# Fitting a helical minibinder to VapA

The site on VapA, a virulence associated protein from Xenorhabdus, posed a mixed chemical problem: exposed hydrophobic side chains lay among acidic residues and polar backbone groups. A binder had to cover the greasy parts without stranding polar atoms away from water.

Target sequence: MSAEINESEIKLQIVQAFSTAMKDKLDQNKIDEICKAFVLIESGGFYKASFKISSLIFKTYITVYLSSTDRTFNGKGDALGTPGKGKYWGTCYTSDYGKLLRYTTNYWANTFVATAGILFFDEHNSLLGSFIGSGVSSVVSGCAGEGAWDAIE

Starting binder, 71 residues: NEELLKEIKELQNEVNKGFGKYLRLRARRRRKGSNSEEEIKEEMRLAKKTIRMAQKLVVLHQRYLKILKSQ

Predicted starting complex, target first:
């Protein structure tokens, strides 16, 4: 049941939340660059994905699974969110799949009950990929953290 | 139900602002290294306020989804 909820609203939510979270941490030009890349990345490659979150209010653990390629991202980080677990189904977008797997070190994520978004970054805060999905959850959260995709053989 | 959806969107915006402000205060505190008890208390007050709104948002969203299923 992917994309039942208005993806345009999810994208706007993600852009607004990211911009607000990074206001004093990143230069506004960098924030604008990332948001522009996020909007444009949907014209790149896409991979069917699922996303799981476990929220402990001030800390979250996430897993993103790419079903078509059998690859898994595991992340953890600081957060603010309602306690609980959630699962979302959707799409992971990237312009360079190899770089996404090899160089992702950081993520930012936002969940609002039925909708979720994730941004994947390298160590220089360049956007490598994104996830947009919908699902079943009692989790409302905003979080940032560190993680990696499983090793490439 | 348009009235419920409007309330959800307004609350979602407020929760999102709370998340952003909390994460900024936390990042600022980590840059400084050490913070006064007053700064930590204010950070916690904001976090608690934001979580209360997020819990309300969960309830409202679940009600809205039930209404959609019943239609």
């Amino acid at each position: 049941m992917s994309a039942e909820i208005n993806e345009s609203e999810i994208k706007l939510q993600i852009v607004q939340a990211f911009s607000t979270a990074m206001k004093d941490k990143l230069d506004q030009n960098k924030i604008d660059e990332i948001c522009k890349a996020f909007v444009l990345i949907e014209s790149g490659g896409f991979y069917k994905a699922s996303f799981k979150i476990s929220s402990l209010i001030f800390k979250t653990y996430i897993t993103v699974y790419l079903s078509s390629t059998d690859r898994t991202f595991n992340g953890k980080g600081d957060a603010l969110g309602t306690p609980g677990k959630g699962k979302y189904w959707g799409t992971c977008y990237t312009s360079d799949y190899g770089k996404l797997l090899r160089y992702t070190t950081n993520y930012w994520a936002n969940t609002f009950v039925a909708t979720a978004g994730i941004l994947f970054f390298d160590e220089h805060n360049s956007l490598l990929g994104s996830f947009i999905g919908s699902g079943v959850s009692s989790v409302v959260s905003g979080c940032a953290g560190e993680g990696a995709w499983d090793a490439i053989e | 139900n348009e009235e419920l959806l409007k309330e959800i969107k307004e609350l979602q915006n407020e929760v999102n602002k709370g998340f952003g402000k909390y994460l900024r205060l936390r990042a600022r505190r980590r840059r400084k290294g050490s913070n006064s008890e007053e700064e930590i208390k204010e950070e916690m007050r904001l976090a608690k306020k934001t979580i209360r709104m997020a819990q309300k948002l969960v309830v409202l969203h679940q009600r809205y989804l039930k209404i959609l299923k019943s239609q």

The binder laid two helices across a surface that included the target's F58, L80, F112 and V140. Each mutant was made from the incumbent, the best design up to that point, and compared with it. All structures and outcomes here were computed, not measured, so real binding may differ.

## 1. V58→H

V58→H scored below the starting design. Valine on helix 2 had rested against the target's V113 and S138, whereas the histidine mutant could not be placed reliably. A larger, more polar ring may have fitted poorly there.

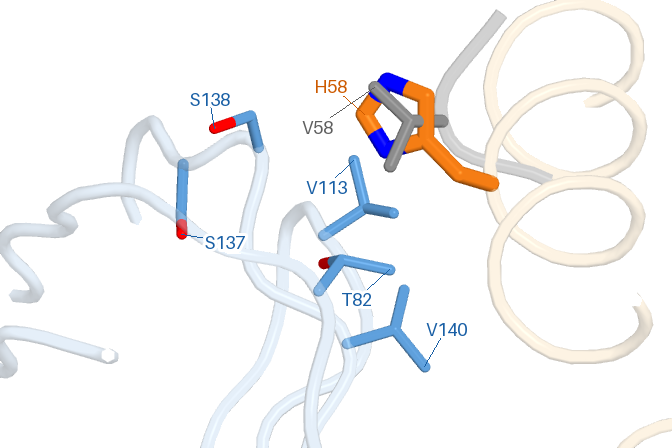
V58→H near the target's V113 and S138, with the old side chain gray, the new one orange and target residues blue. The close-ups each come from a single predicted structure, whose polar contacts are dashed; the text follows the consensus of the predictions, so the two can differ.

## 2. G20→A

G20→A made no real difference and was not kept. Glycine on helix 1 had grazed the target's T20 and A21. Alanine's methyl group settled against that threonine without a clear benefit.

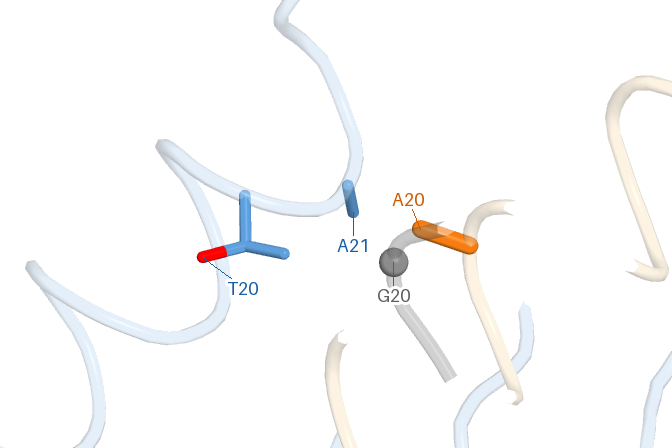
G20→A beside the target's T20 and A21.

## 3. F19→Q + K32→R + Q62→K

F19→Q + K32→R + Q62→K scored above the incumbent and replaced it. Phenylalanine on helix 1 had covered the target's L80, F112, V140, S141 and G142. Glutamine kept only L80 but hydrogen-bonded to its backbone, a plausible use for an amide beside a strand.

Position 32 had no lasting contact either way, and position 62 still just brushed the target's S138. Elsewhere, binder R24 gained the target's K23, while binder N16 lost the target's F112. The new hydrogen bond was a tempting explanation, but no mutant isolated it.

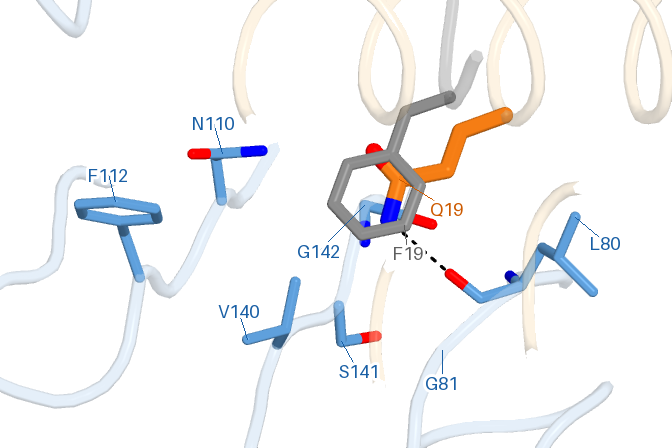
F19→Q among the target's L80, F112, V140, S141 and G142.

## 4. K17→E + R26→K + I51→V

The mutant K17→E + R26→K + I51→V came out level with the incumbent and was set aside. Position 17 still touched the target's T20 despite the charge reversal, lysine preserved the salt bridge to the target's D78, and valine stayed against the target's L80. Keeping those contacts probably explained the tie.

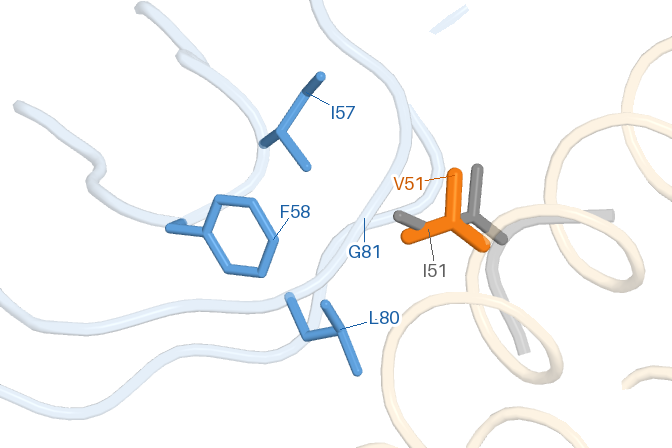
I51→V near the target's I57, F58, L80 and G81.

## 5. L23→H + K62→T + K69→Y

L23→H + K62→T + K69→Y scored far below the incumbent, with no dependable binding pose. Leucine had lain against the target's D78 and A79, while the two binder lysines made little or no contact. That made position 23 the natural suspect, though the changes were not separated.

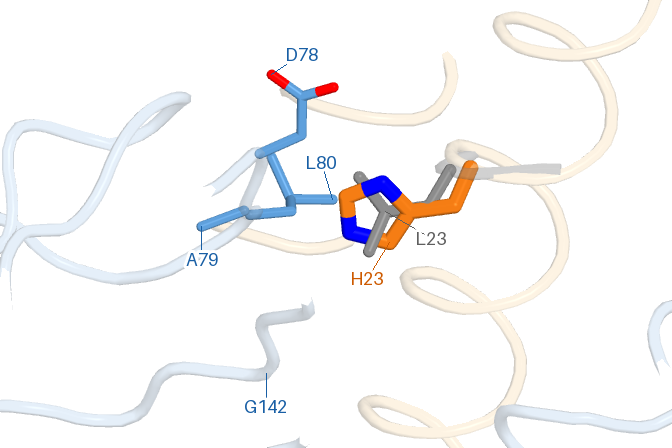
L23→H, overlaid on the earlier design's pose, near the target's D78 and A79.

## 6. M44→S + T50→E + A54→N

Together, M44→S + T50→E + A54→N were predicted to destabilize the complex severely. These helix 2 positions had met the target's F58 (lightly), L80 and V140, respectively, and the mutant had no credible placement. Presenting more polar groups to this greasy surface probably cost hydration without offering partners in return.

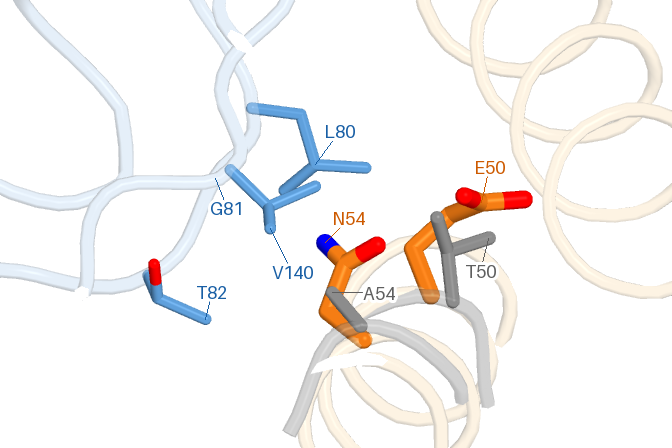
A54→N and T50→E, overlaid on the earlier design's pose, near the target's L80 and V140.

## 7. R24→F + A47→G + A54→V

R24→F + A47→G + A54→V fell far below the incumbent. Arginine had hydrogen-bonded to the backbone of the target's T20, A21 and K23. Phenylalanine could not, and touched only the target's K25. Glycine gave up alanine's packing on the target's F58 and most of that on L80. Valine added the target's G81 to V140, possibly crowding a close fit. Any of the three could have contributed.

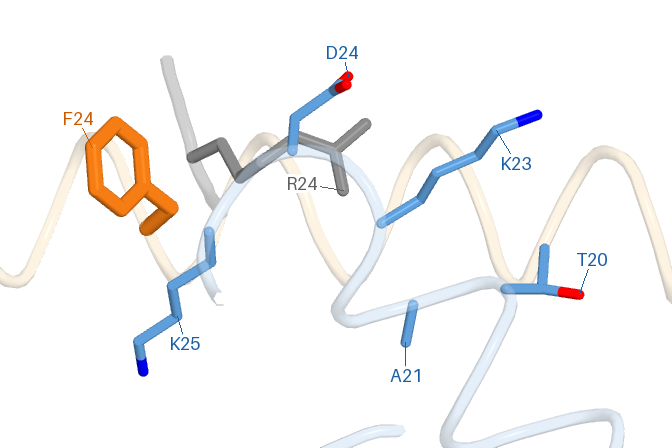
R24→F beside the target's T20, A21, K23, D24 and K25.

## 8. Q19→H

Q19→H was predicted to destabilize the complex markedly. Histidine retained glutamine's packing and backbone hydrogen bond at the target's L80, and also reached S141 and G142. The contacts alone did not explain the loss, though a rigid ring might have been harder to accommodate than a flexible amide.

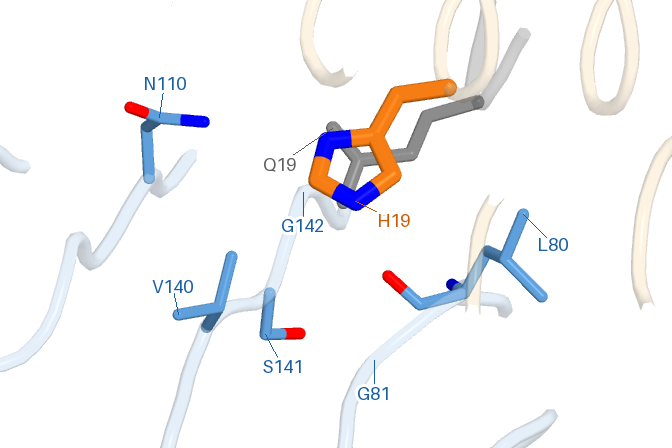
Q19→H near the target's L80, S141 and G142.

## 9. G20→A

On this background, G20→A scored above the incumbent and was carried forward. Where glycine had only skimmed the target's A21, alanine packed against both T20 and A21. Binder R24 gained a salt bridge to the target's D24, losing its backbone bond to T20 and its packing on K23.

A methyl group could both fill a shallow gap and favor the helix. Since the same change had been neutral in mutant 2, its value apparently depended on context.

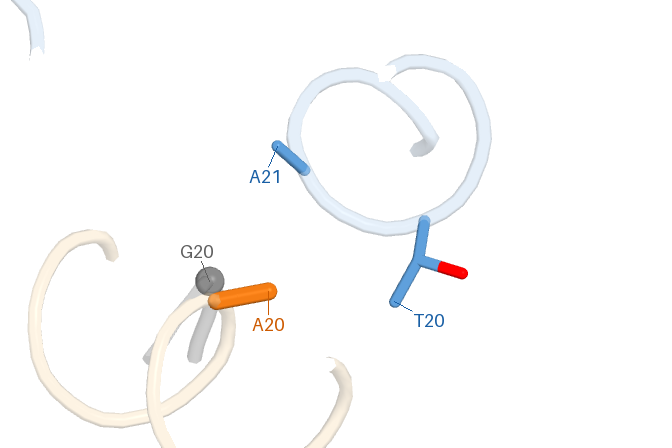
G20→A next to the target's T20 and A21.

## 10. R28→E

R28→E left the predicted stability essentially unchanged and was not adopted. Neither side chain at this helix 1 position engaged the target consistently, which probably explained why reversing the charge mattered so little.

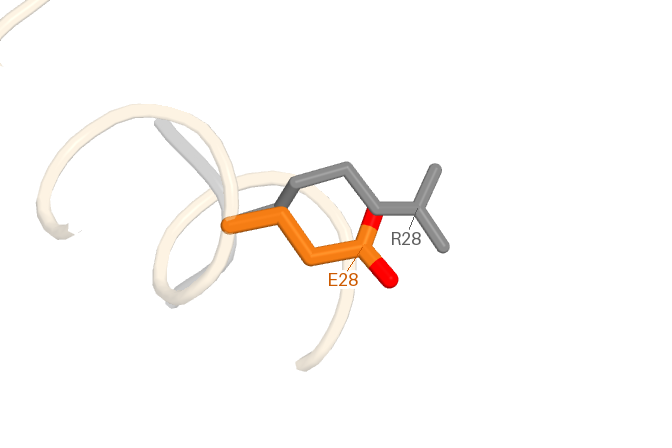
R28→E, with no target residue close enough to draw.

## 11. I51→Q

With I51→Q, the mutant scored far below the incumbent. Isoleucine on helix 2 had nestled against the target's I57, L80 and G81, but glutamine only glanced off I57, G81 and P83. Since valine had been tolerated in mutant 4, nonpolar character seemed more important than exact size.

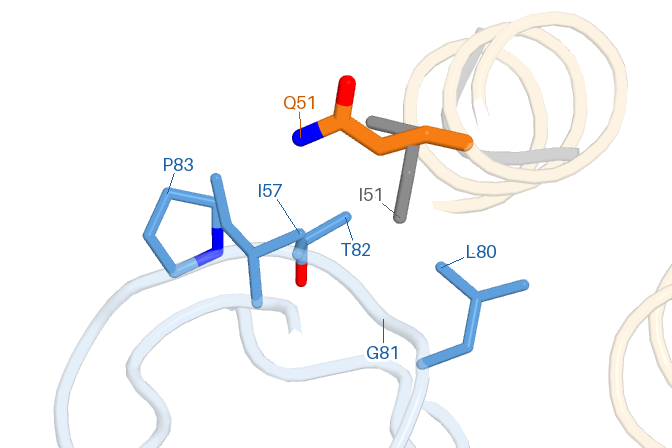
I51→Q among the target's I57, L80, G81 and P83.

## 12. K62→S

K62→S tied with the incumbent, so lysine stayed. Serine lost the lysine's faint contact with the target's S138, which apparently had contributed little.

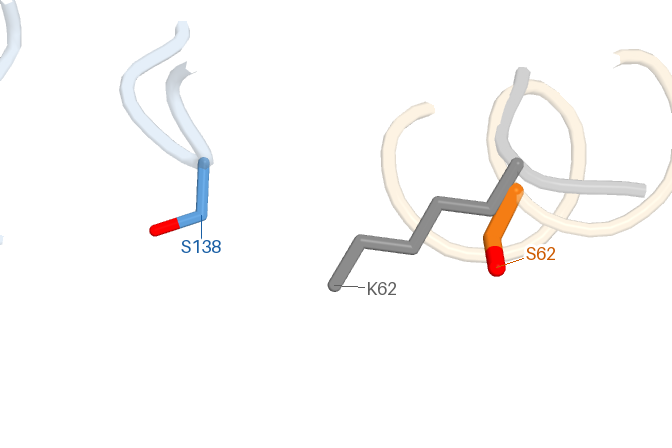
K62→S near the target's S138.

## 13. Y22→F

The Y22→F mutant scored about the same as the incumbent and was not retained. Both rings lay against the target's F58 and L80 from helix 1, suggesting that the tyrosine hydroxyl was dispensable.

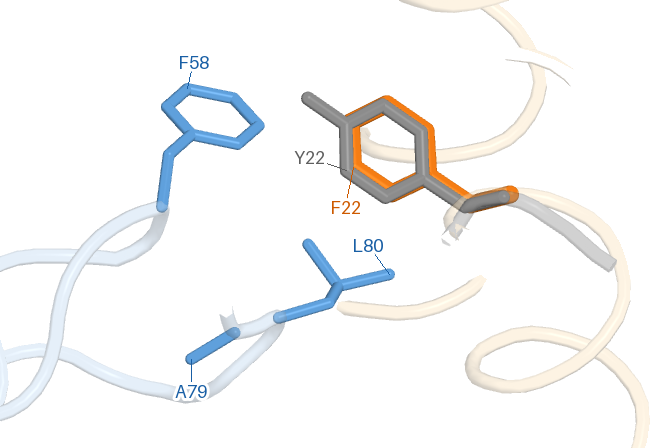
Y22→F beside the target's F58 and L80.

## 14. V58→Y

V58→Y was predicted to destabilize the complex. Valine had touched the target's S138 in this incumbent. Tyrosine reached V113 as well, and binder L68 picked up the target's M1, but the extra contacts did not help. Taken with histidine in mutant 1, this suggested that rings were too bulky here.

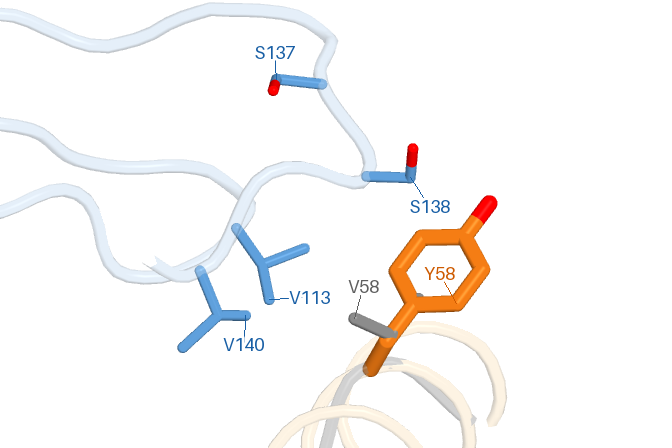
V58→Y near the target's V113 and S138.

## 15. H61→E

H61→E scored far above the incumbent and took its place. Histidine on helix 2 had simply packed against the target's V113. Glutamate kept that contact and added a hydrogen bond to the same residue's backbone, presumably because a loop NH offered the carboxylate a good partner.

Binder N16 also gained a hydrogen bond to the target's N110 while leaving T20, binder R24 bonded to the backbone of the target's K23, and binder L65 met the target's A114. The benefit may therefore have included better seating of both helices.

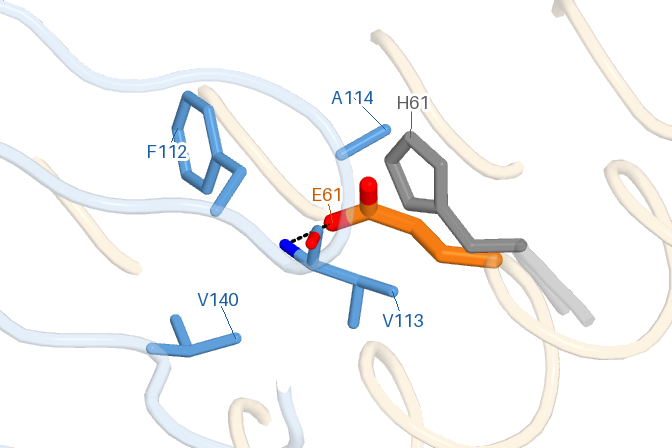
H61→E beside the target's F112, V113 and A114.

## 16. A47→D

A47→D was predicted to be strongly destabilizing. Alanine on helix 2 had sat against the target's F58 and L80, and with aspartate no trustworthy pose emerged. Burying a charge against two hydrophobic side chains was the likely problem.

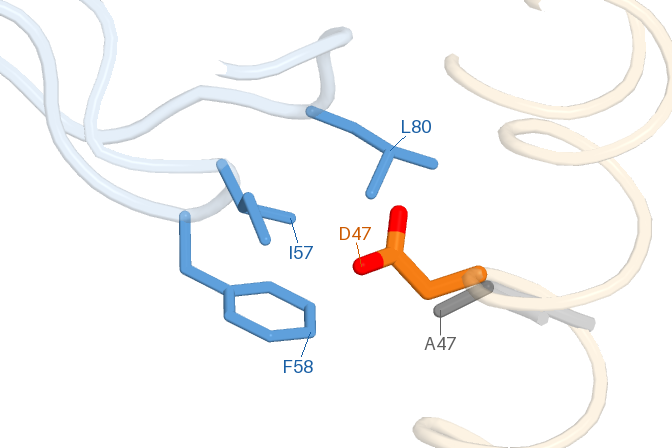
A47→D, overlaid on the earlier design's pose, near the target's F58 and L80.

## 17. L57→V

Shortening a helix 2 side chain with L57→V put the mutant far below the incumbent. Leucine had spanned the target's F112 and V140, whereas valine hardly reached V140. The hydrogen bonds from binder N16 to target N110 and binder R24 to target K23 also disappeared. Being hydrophobic was apparently not enough without leucine's reach.

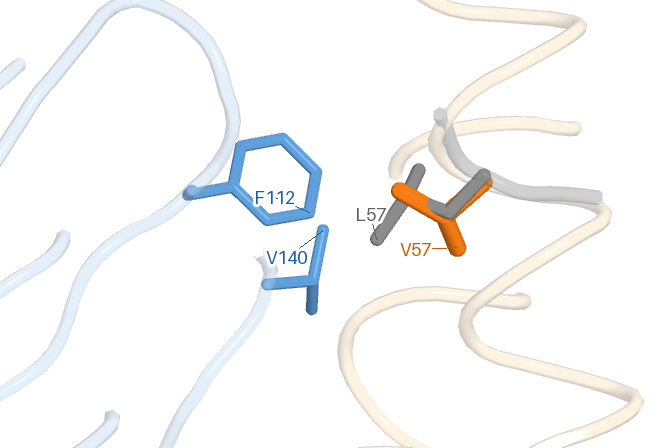
L57→V near the target's F112 and V140.

## 18. Q19→R + R26→S + A54→Y

Q19→R + R26→S + A54→Y scored far below the incumbent and gave no convincing pose. It replaced the glutamine bonded to the target's L80, removed the charge paired with the target's D78, and put a large ring where alanine had met the target's V140. The blame could not be apportioned.

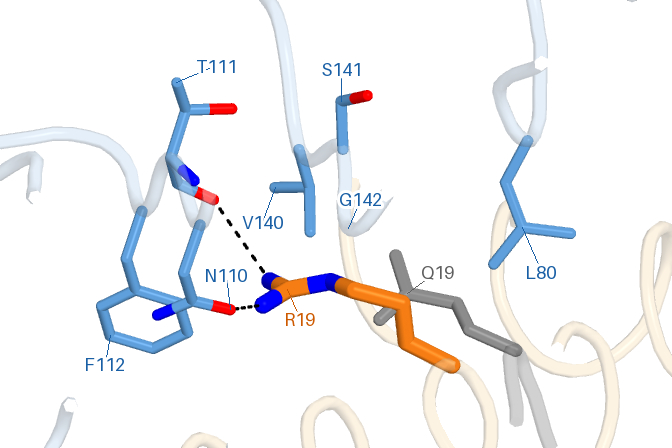
Q19→R near the target's L80, N110, F112 and V140.

## 19. L23→F

L23→F scored neither above nor below the incumbent, and leucine was kept. Phenylalanine preserved contact with the target's D78 and A79 and added L80. Losses elsewhere may have offset this, including binder R30's salt bridge to the target's D78 and binder R24's backbone bond to the target's K23.

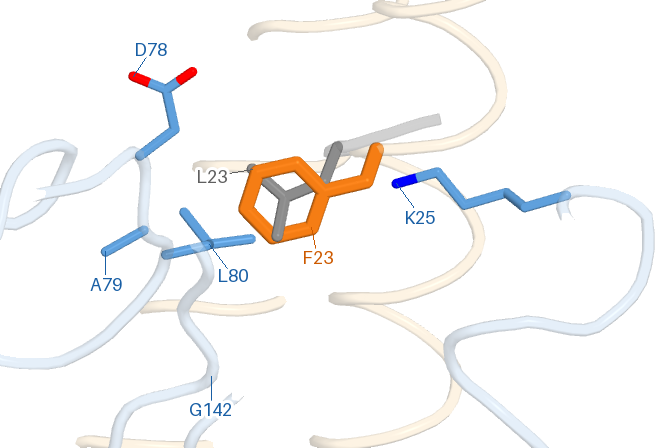
L23→F beside the target's D78, A79 and L80.

## What VapA wanted from a binder

The best design was mutant 15, carrying F19→Q + G20→A + K32→R + H61→E + Q62→K. It scored far above the start, with a confidently predicted interface.

Final sequence: NEELLKEIKELQNEVNKGQAKYLRLRARRRRRGSNSEEEIKEEMRLAKKTIRMAQKLVVLEKRYLKILKSQ

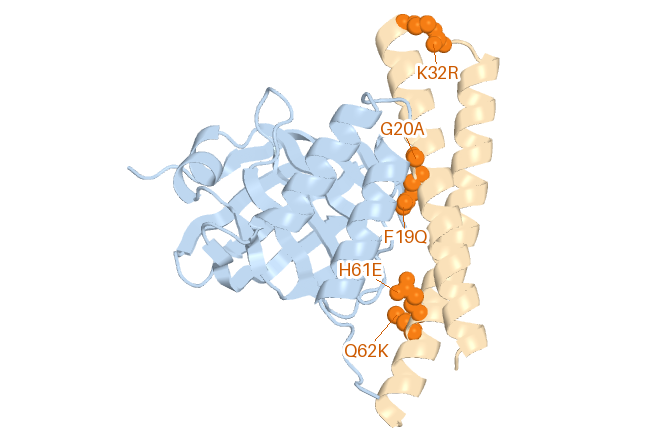
The final complex, with the target pale blue, the binder pale orange and side chains that differ from the start as orange spheres.

The predictions favored a closely fitted nonpolar core. On the binder, that meant an aromatic ring at 22 and alanine at 47 against the target's F58 and L80, isoleucine or valine at 51, and leucine at 57 reaching the target's F112 and V140. Alanine suited binder position 20, valine suited 58, and 23 accepted leucine or phenylalanine. Alanine at 54 looked safest, although its replacements were only tried in combinations.

Around that core, the predictions favored polar side chains with specific partners: above all binder E61 at the backbone of the target's V113, and binder Q19 at the backbone of the target's L80. Binder R24 bonded to the target's K23 backbone, while binder R26 and R30 paired with the target's D78.

The binder changes to avoid were a charge at 47, a polar amide at 51, a shorter side chain at 57, histidine at 19 and bulky rings at 58. Matching size and chemistry to each spot seemed to matter more than adding contacts.